The target is coenzyme PQQ synthesis protein D (PqqD) from Paenibacillus.

Target sequence: MNANTLLSKVNVINEDLGEESLVLDQNNEMFFLNQTAKYLWEHCNGRTVSEVAGLLYDQCLDKDGLELSDIITDCLGAFEELEQRGFVKIRK

Starting nanobody, numbered sequentially rather than by an antibody scheme: EVQLVESGGGLVQPGRSLTLSCAASGFISRLDTMGWYRQAPGKQRELVAAINLLSATYADSVKGRFTISRDNAKNSIYLQMNSLRPEDTALYYCAAARLIDGKAYWGQGTQVTVSS

This is the structural model for those sequences.
Amino acid sequence: MNANTLLSKVNVINEDLGEESLVLDQNNEMFFLNQTAKYLWEHCNGRTVSEVAGLLYDQCLDKDGLELSDIITDCLGAFEELEQRGFVKIRK
Amino acid sequence: EVQLVESGGGLVQPGRSLTLSCAASGFISRLDTMGWYRQAPGKQRELVAAINLLSATYADSVKGRFTISRDNAKNSIYLQMNSLRPEDTALYYCAAARLIDGKAYWGQGTQVTVSS
Repeated sequence: MNANTLLSKVNVINEDLGEESLVLDQNNEMFFLNQTAKYLWEHCNGRTVSEVAGLLYDQCLDKDGLELSDIITDCLGAFEELEQRGFVKIRK
Repeated sequence: EVQLVESGGGLVQPGRSLTLSCAASGFISRLDTMGWYRQAPGKQRELVAAINLLSATYADSVKGRFTISRDNAKNSIYLQMNSLRPEDTALYYCAAARLIDGKAYWGQGTQVTVSS
């Protein structure tokens, strides 16, 4: 996975708890997505990692001392975890 | 592995201010949630404040008096505590919750005592 990787959102049973989401994976196991993971999952469909990172960066509470490249790096790790758990897929 | 180290606790008079710091060592992403919990003797541990890239959240009892902030260049958070009251006396824990599942890492705590 790299900054140009195109993503698809996996639609799972979910409940929006405000700042977190409760999601049900393909094995009917419940997970919490924190507010940032919820954002990434909700906005990733049809976008590259760098495009979603740009959207997240624009929503940051405080950008002082923060570069887009830092957010791209963080999003790469996050999308790898979301993909491993079946909430996101890589498109080719 | 992740370790969280709190500092800045102490004894202060009511109405004064105190700043707590928490430094994370090990791998914590800026996308993870970090926050402060506190526990007074005989009470349950409670959330004080939490922060991620998108927002900061506060317990009702501290809104307007406490401010959480994050150093975006480091995995460090701060709690500015103003207008301290005796009921703020507690052991304050730094916590970090992972992006998914919210599995938490805890510090050892720093004591804040507000007394005349």

Every structure and outcome here is a computed prediction, untested by experiment.

Problem 1. The binder's Arg30, in CDR1, forms a salt bridge with target Asp74, and its Leu54, in CDR2, rests against target Gln35, Leu56 and Gln59. Would Arg30Tyr + Leu54Pro help or hurt the predicted interaction?

Solution. Neither, really, so the starting design remains the baseline. Tyr30 lies against target Leu66, Asp70 and Ile71 and hydrogen-bonds to the Gly65 backbone. Pro54 touches target Leu56, Gln59 and Cys60. The new contacts may offset the loss of the salt bridge and of several nearby hydrogen bonds.

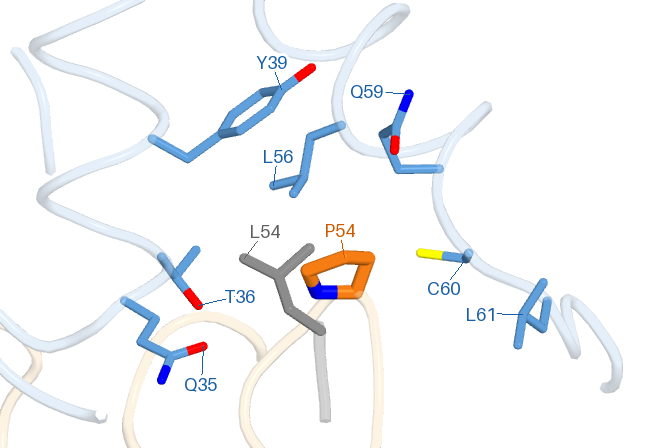
Leu54Pro is shown near target Gln35, Leu56, Gln59 and Cys60, with the old side chain gray, the new one orange and target residues blue. Throughout, dashed lines are the polar contacts of just the one model drawn; a bond that most other predictions lack is treated as absent in the text.

Problem 2. The binder's Asp32 only grazes target Asn34, while its Leu53 nestles among target Leu56, Cys60 and Ile71. Can the Asp32Ser + Leu53Tyr variant out-bind the baseline in the model?

Solution. No, it falls short. Ser32 stays peripheral and Tyr53 hydrogen-bonds to target Asp74, but the binder's framework residue Asn72 loses its bonds to the target backbone at Asp62 and Asp64. The larger ring may shift the binder against that loop, or Asp32 may help shape CDR1.

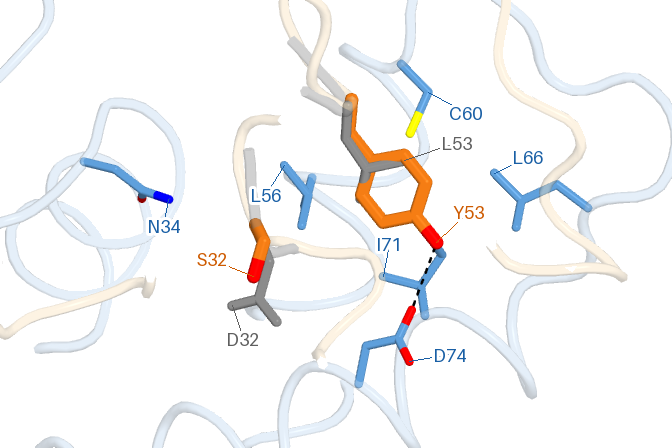
Leu53Tyr + Asp32Ser appears with target Asn34, Cys60, Ile71 and Asp74.

Problem 3. The binder's Ser55 hydrogen-bonds to target Gln35. Its Leu99, in CDR3, pairs backbones with target Asn34 and touches Thr36, Ala37 and Ala78. Is predicted binding impaired by Ser55Gly + Leu99Ala?

Solution. Not at all; it is enhanced, and this variant becomes the baseline. Gly55 gives up its hydrogen bond, and Ala99 keeps only the backbone pairing. However, binder Arg30 adds a salt bridge to target Asp70, and binder Asn52 meets target Thr36. Trimming may let the loops settle differently, though neither mutation can be credited alone.

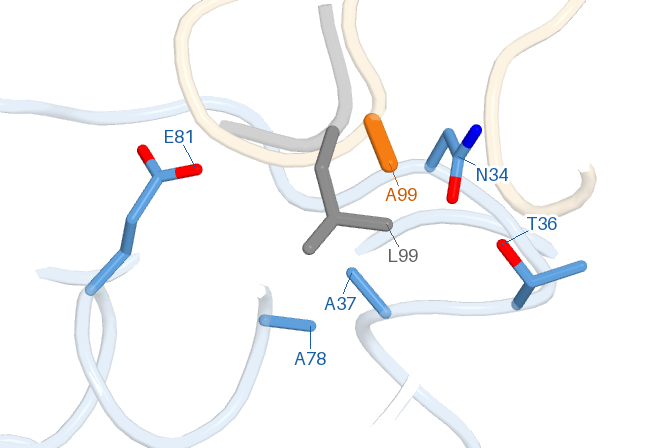
Leu99Ala is drawn beside target Asn34, Thr36, Ala37 and Ala78.

Problem 4. Binder Asn52 touches target Thr36, and binder Leu54 now spans target Gln35, Thr36, Tyr39, Leu56 and Gln59. Does Asn52Arg + Leu54Val confer improved recognition of the target?

Solution. No, predicted recognition worsens greatly. Arg52 gains a salt bridge to target Glu19 and a hydrogen bond to Gln35, but Val54 reaches only target Gln59. The new polar links probably cannot repay the lost packing, and the long arginine may itself displace the loop.

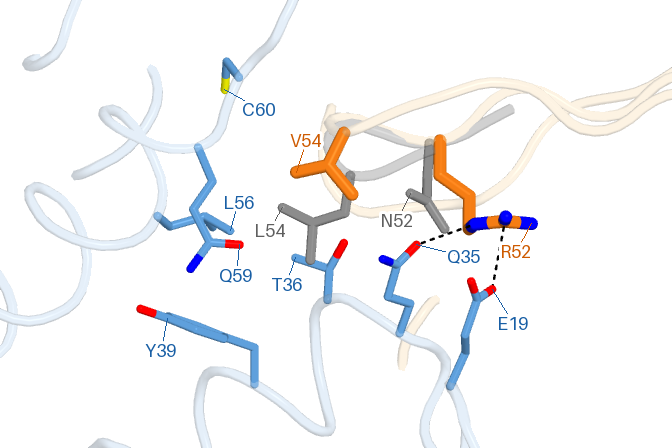
Leu54Val + Asn52Arg is shown with target Glu19, Gln35, Tyr39 and Gln59.

Problem 5. Binder Leu31 bonds through its backbone to target Asn34 and Thr36, binder Leu53 pairs backbones with target Leu61, and binder Ile100 contacts target Leu33, Ala78, Glu81 and Leu82. Would Leu31Ile + Leu53Met + Ile100Pro strengthen the binder's grip?

Solution. No, it sharply weakens the modelled grip. Ile31 and Met53 both reach target Leu56 and Ile71, but their backbone bonds to Asn34 and Leu61 disappear, and Pro100 loses target Leu33. Hydrophobic character alone seems insufficient when a change of shape disturbs backbone pairing.

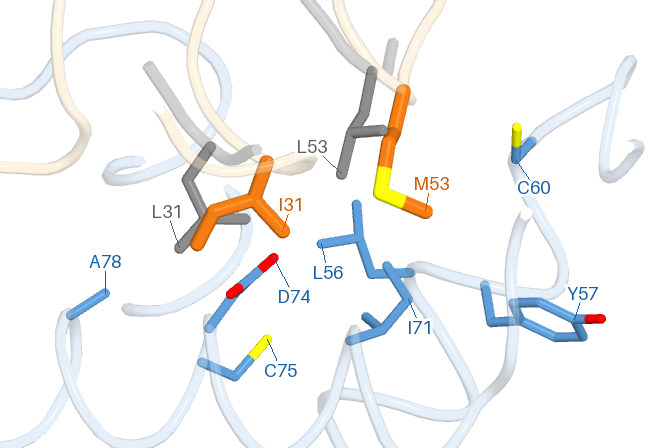
Leu31Ile + Leu53Met appears among target Leu56, Cys60, Ile71 and Cys75.

Problem 6. The binder's Ser29 and Asp32 merely brush target Asp74 and Asn34, respectively. Its Arg98 forms a salt bridge with target Glu81, close to the like charge of target Arg85. Suppose Ser29Val + Asp32Glu + Arg98Lys is introduced. What happens to binding?

Solution. It is predicted to weaken greatly. Val29 and Glu32 remain marginal, Lys98 finds no lasting partner, and binder Arg30 loses its bridge to target Asp70. The missing charge pairs may contribute, but an altered CDR1 shape is also plausible.

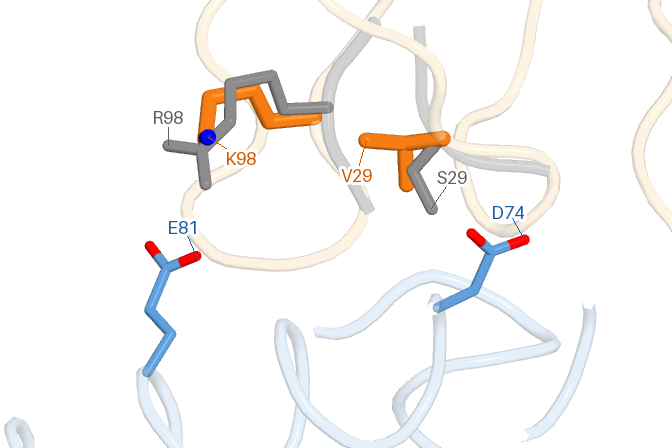
Arg98Lys + Ser29Val is drawn with target Asp74 and Glu81.

Problem 7. Binder Ala56 scarcely reaches target Leu61, and binder Lys103 has no stable contact with the target. Would Ala56Ile + Lys103Leu help or hurt the predicted interaction?

Solution. It would help, and both mutations join the baseline. Ile56 now presses against target Leu61, while Leu103 stays off the interface. Covering a nonpolar loop residue with a larger aliphatic side chain is the likely benefit, although an indirect contribution from Leu103 cannot be excluded.

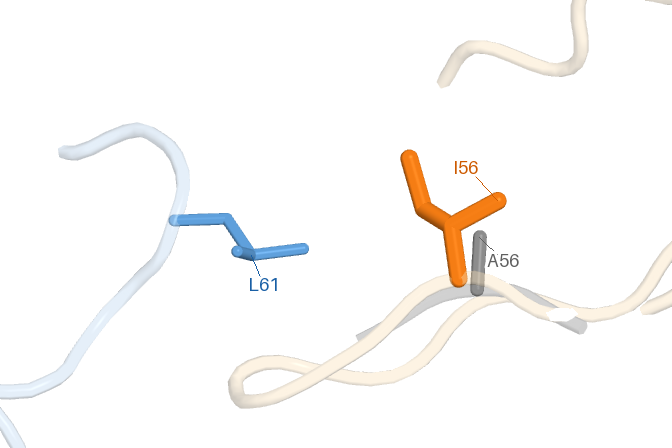
Ala56Ile is shown next to target Leu61.

Problem 8. In the binder's CDR1, Arg30 bridges to target Asp70 and Asp74, Leu31 sits against target Thr36 and Asp74, and Asp32 skims target Asn34. Can the Arg30Asn + Leu31Trp + Asp32Leu variant out-bind the baseline?

Solution. No, it is predicted to fall far short. The model finds no reliable arrangement for the complex, so contacts cannot explain the result. One possibility is that tryptophan is too bulky for the space between helices that Leu31 occupies.

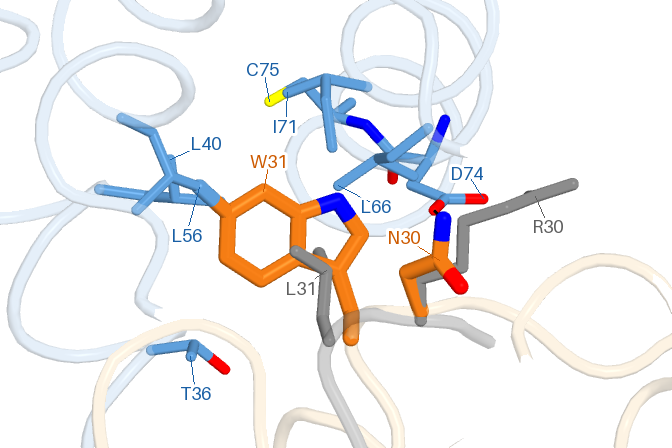
Leu31Trp + Arg30Asn appears near target Thr36, Ile71, Asp74 and Cys75.

Problem 9. Binder Gly55 has only glancing contact with target Gln35 and Leu61, and binder Arg98 pairs with target Glu81. Is predicted binding impaired by Gly55Ser + Arg98Gly?

Solution. No, it is preserved, and the baseline stands. Ser55 hydrogen-bonds to target Glu19 and Gln35, while Gly98 holds on to nothing. Either the new bonds compensate, or the salt bridge is worth little with the target's positive Arg85 so close.

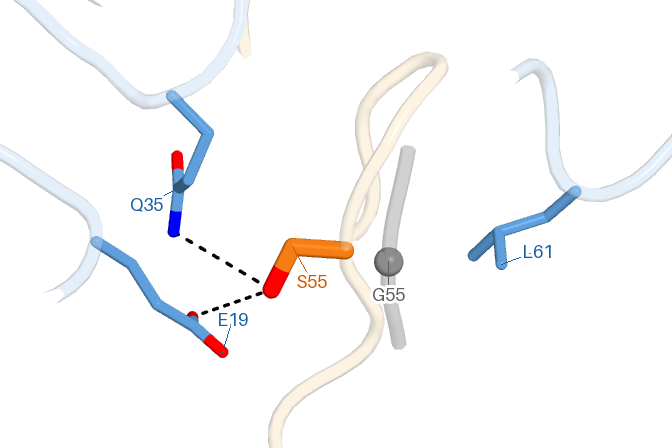
Gly55Ser is drawn with target Glu19, Gln35 and Leu61.

Problem 10. Binder Arg30 pairs with target Asp70 and Asp74, and binder Ile100 lies against target Leu33, Ala78, Glu81 and Leu82. Does Arg30Leu + Ile100Val confer improved recognition?

Solution. No; predicted recognition is essentially unaffected. Leu30 trades the salt bridges for packing that extends to target Leu66 and Ile71. Val100 retains only target Leu82, while binder Asp101 gains a bridge to target Arg85. Gains and losses seem to balance, suggesting that position 30 need not be charged.

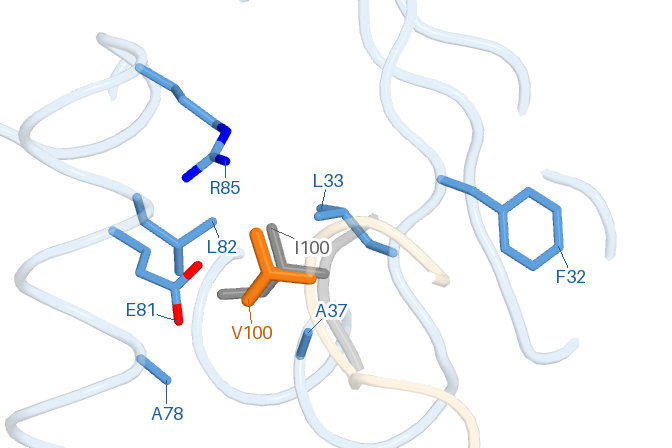
Ile100Val is shown among target Leu33, Ala78, Leu82 and Arg85.

Problem 11. Binder Ile100 occupies the largely nonpolar patch around target Leu33 and Leu82, and binder Asp101 lightly touches target Phe31, Phe32 and Arg85. Would Ile100Thr + Asp101Asn strengthen the grip?

Solution. No, computed binding stays roughly where it is. Thr100 keeps contact with target Ala78 and Leu82 and hydrogen-bonds to Glu81, while Asn101 pairs backbones with target Phe32. With both a methyl and a hydroxyl, threonine plausibly suits a nonpolar patch with a charged rim.

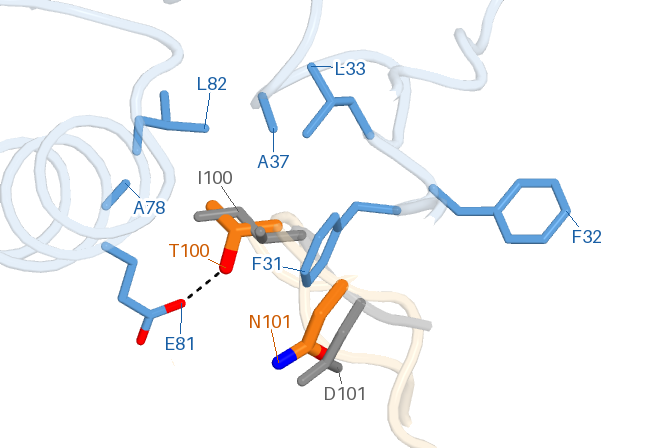
Ile100Thr + Asp101Asn appears beside target Phe32, Ala78, Glu81 and Leu82.

Problem 12. Binder Gly55 hardly engages target Gln35, and binder Asp101 sits loosely by target Phe31, Phe32 and Arg85. Suppose the binder carries Gly55Ser + Asp101Asn. What happens to its binding?

Solution. Little change is predicted. Ser55 hydrogen-bonds to target Gln35, Asn101 remains peripheral, and binder Arg98 parts from both target Glu81 and Arg85. As in step 9, restoring serine adds polar contact without a net gain for the pair of mutations, so position 55 appears to accept either small residue.

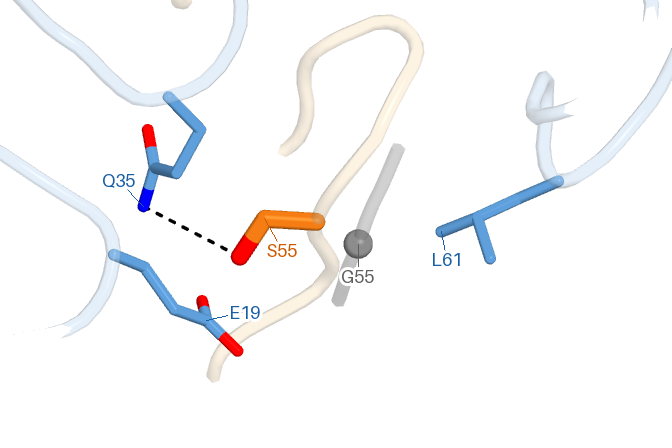
Gly55Ser is shown near target Glu19, Gln35 and Leu61.

Problem 13. The binder's Asp32 grazes target Asn34, its Arg98 bridges to target Glu81, and its Asp101 brushes target Phe31, Phe32 and Arg85. Would Asp32Tyr + Arg98Leu + Asp101Trp help or hurt the predicted interaction?

Solution. It would hurt badly. Trp101 lies against target Phe31 and Arg85, the Leu98 backbone bonds to target Asn34, and Tyr32 just reaches target Glu81. Meanwhile, binder Leu31 loses its backbone bond to target Asn34. Every variant so far that replaces Asp32 fares worse, hinting that it supports CDR1, though it is never changed alone.

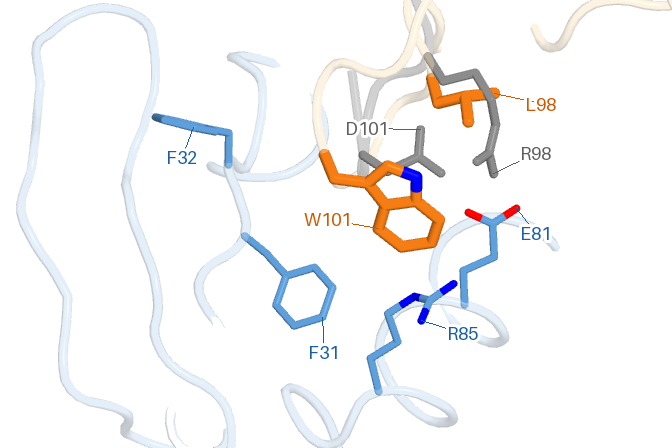
Asp101Trp + Arg98Leu is drawn with target Phe31, Phe32, Glu81 and Arg85.

Problem 14. Binder Arg30 engages target Asp70 and Asp74, while binder Leu54 fits among target Gln35, Thr36, Tyr39, Leu56 and Gln59. Can the Arg30Tyr + Leu54Trp variant out-bind the baseline?

Solution. No, its predicted binding falls far short. Tyr30 touches target Leu66 and Asp70, and Trp54 keeps leucine's neighbours and hydrogen-bonds to target Thr36. Yet the binder's Leu31, Thr33 and Asn52 lose hydrogen bonds to the target's Asn34–Thr36 stretch. Since Tyr30 is tolerated in step 1, the likelier cause is the large indole wedging the surfaces apart.

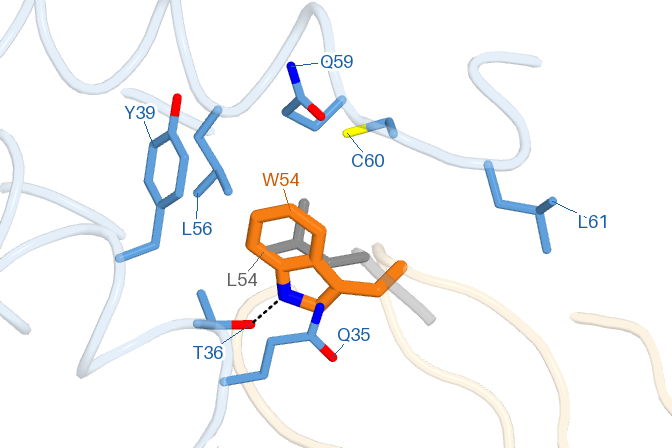
Leu54Trp appears among target Gln35, Thr36, Tyr39, Leu56 and Gln59.

Problem 15. Binder Leu54 occupies the site by target Tyr39 and Leu56, and binder Asp101 skims target Phe31, Phe32 and Arg85. Is predicted binding impaired by Leu54Tyr + Asp101Phe?

Solution. Yes, severely. The binder's placement is too uncertain to read contacts from. Crowding by an aromatic ring at position 54 would agree with step 14, but Phe101 may share the blame.

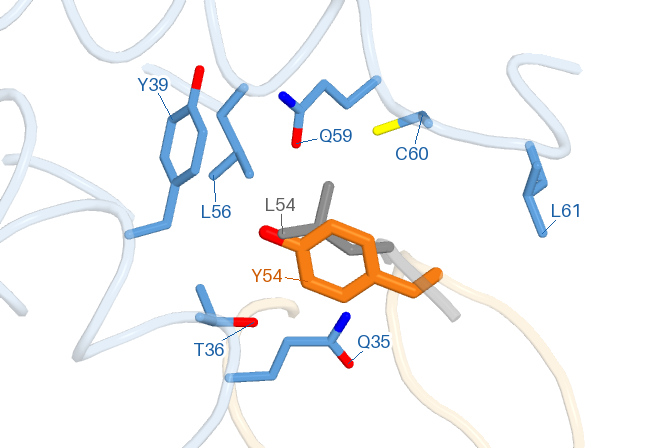
Leu54Tyr is shown with target Gln35, Tyr39, Leu56 and Gln59.

Problem 16. Binder Ala99 pairs backbones with target Asn34, and binder Ile100 contacts target Leu33, Ala78, Glu81 and Leu82. Does Ala99Phe + Ile100Leu confer improved recognition?

Solution. No; modelled recognition is about the same. Phe99 keeps the backbone bond and covers target Ala37, Ala78 and Glu81. Leu100 shifts toward target Phe31 and Phe87 and pairs backbones with Phe32. This part of CDR3 seems able to repack, so a small residue at position 99 is not obligatory.

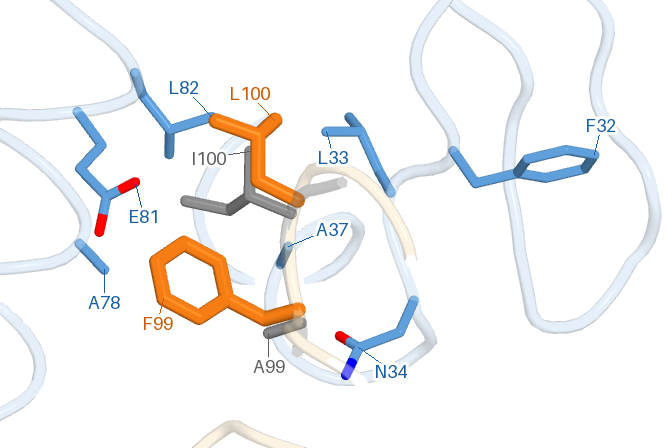
Ile100Leu + Ala99Phe is drawn near target Phe32, Asn34, Ala37, Ala78 and Glu81.

Problem 17. Binder Arg30 forms salt bridges with target Asp70 and Asp74, whereas the binder's Met34 and Ala97 make no persistent target contact. Would Arg30Ser + Met34Leu + Ala97Ile strengthen the grip?

Solution. Yes, it strengthens predicted binding, and all three mutations enter the baseline. Ser30 hydrogen-bonds to target Asp74 through both side chain and backbone, and binder Leu31 gains contact with target Cys75. A short polar residue may let CDR1 sit closer. Leu34 and Ile97 remain off the interface but could support the loops from within, so the credit cannot be divided.

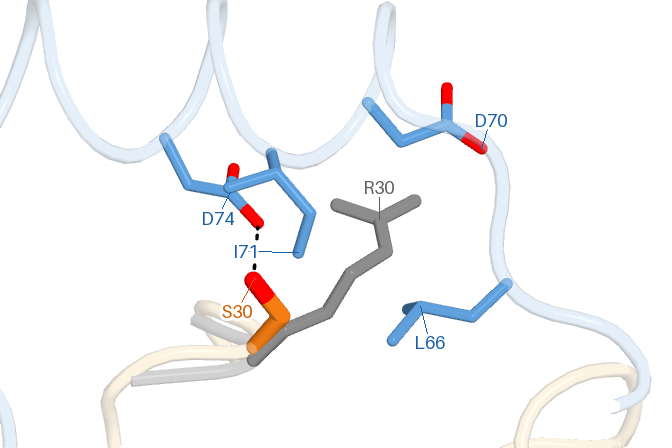
Arg30Ser appears beside target Leu66, Asp70, Ile71 and Asp74.

Problem 18. Binder Leu31 rests on target Thr36, Asp74 and Cys75, and binder Leu53 on target Thr36, Leu56 and Cys60. Suppose Leu31Gln + Leu53Phe is introduced. What happens to binding?

Solution. It is expected to weaken greatly, and no dependable structure emerges to show why. Glutamine may bring a polar amide into a site that prefers leucine, while phenylalanine may fit poorly at position 53, as suspected for tyrosine in step 2.

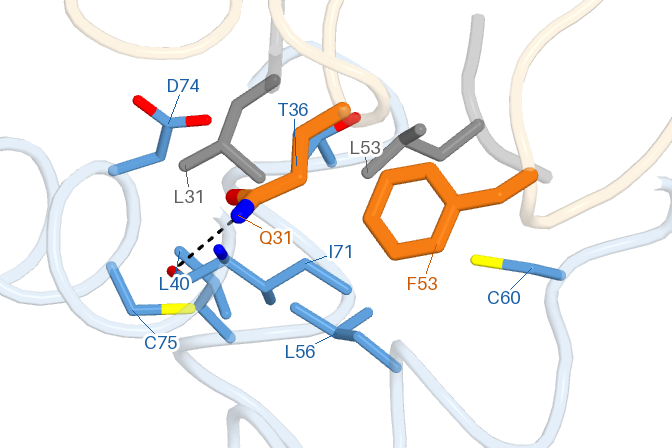
Leu31Gln + Leu53Phe is shown with target Thr36, Leu56, Cys60 and Cys75.

The best design overall is the baseline from step 17, which carries Arg30Ser + Met34Leu + Ser55Gly + Ala56Ile + Ala97Ile + Leu99Ala + Lys103Leu. It is predicted to bind far better than the start, with a confidently modelled interface.

Final sequence: EVQLVESGGGLVQPGRSLTLSCAASGFISSLDTLGWYRQAPGKQRELVAAINLLGITYADSVKGRFTISRDNAKNSIYLQMNSLRPEDTALYYCAAIRAIDGLAYWGQGTQVTVSS

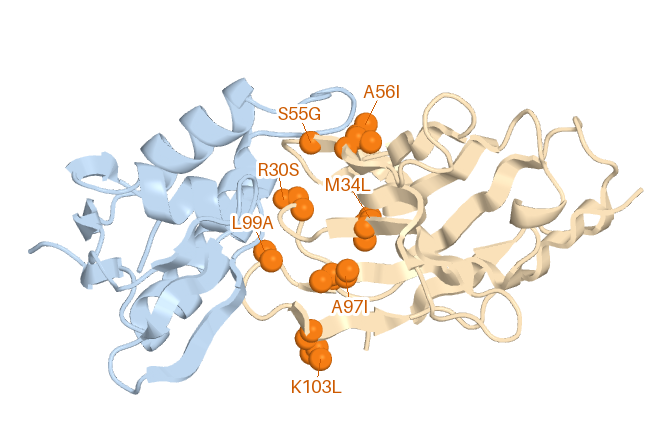
The whole final complex shows the target in pale blue and the binder in pale orange, with side chains that differ from the start as orange spheres.

Against PqqD, the predictions favor an interface built on medium-sized aliphatic side chains. Binder Leu31, Leu53 and Leu54 cover the helical surface around target Thr36, Leu56 and Cys75, binder Ile56 covers target Leu61, and binder Ile100 meets target Leu33, Ala78 and Leu82. Hydrogen bonds appear to hold this packing in register. The binder's Leu31, Thr33, Asn52 and Ala99 engage the target's Asn34–Thr36 stretch, its Leu53 and Asn72 engage the target backbone from Leu61 to Asp64, and its Ser30 engages target Asp74.

Binder positions 30, 55, 99 and 100 each accept more than one side chain, and salt bridges from positions 30 and 98 appear replaceable. The predictions favor keeping Leu31, Asp32 and Leu53 in the binder and avoiding aromatic rings at positions 31, 53, 54 and perhaps 101, although all of this evidence comes from combined mutations. They also warn against adding bulk that gains local contact at the cost of hydrogen bonds to the target's Asn34–Thr36 stretch.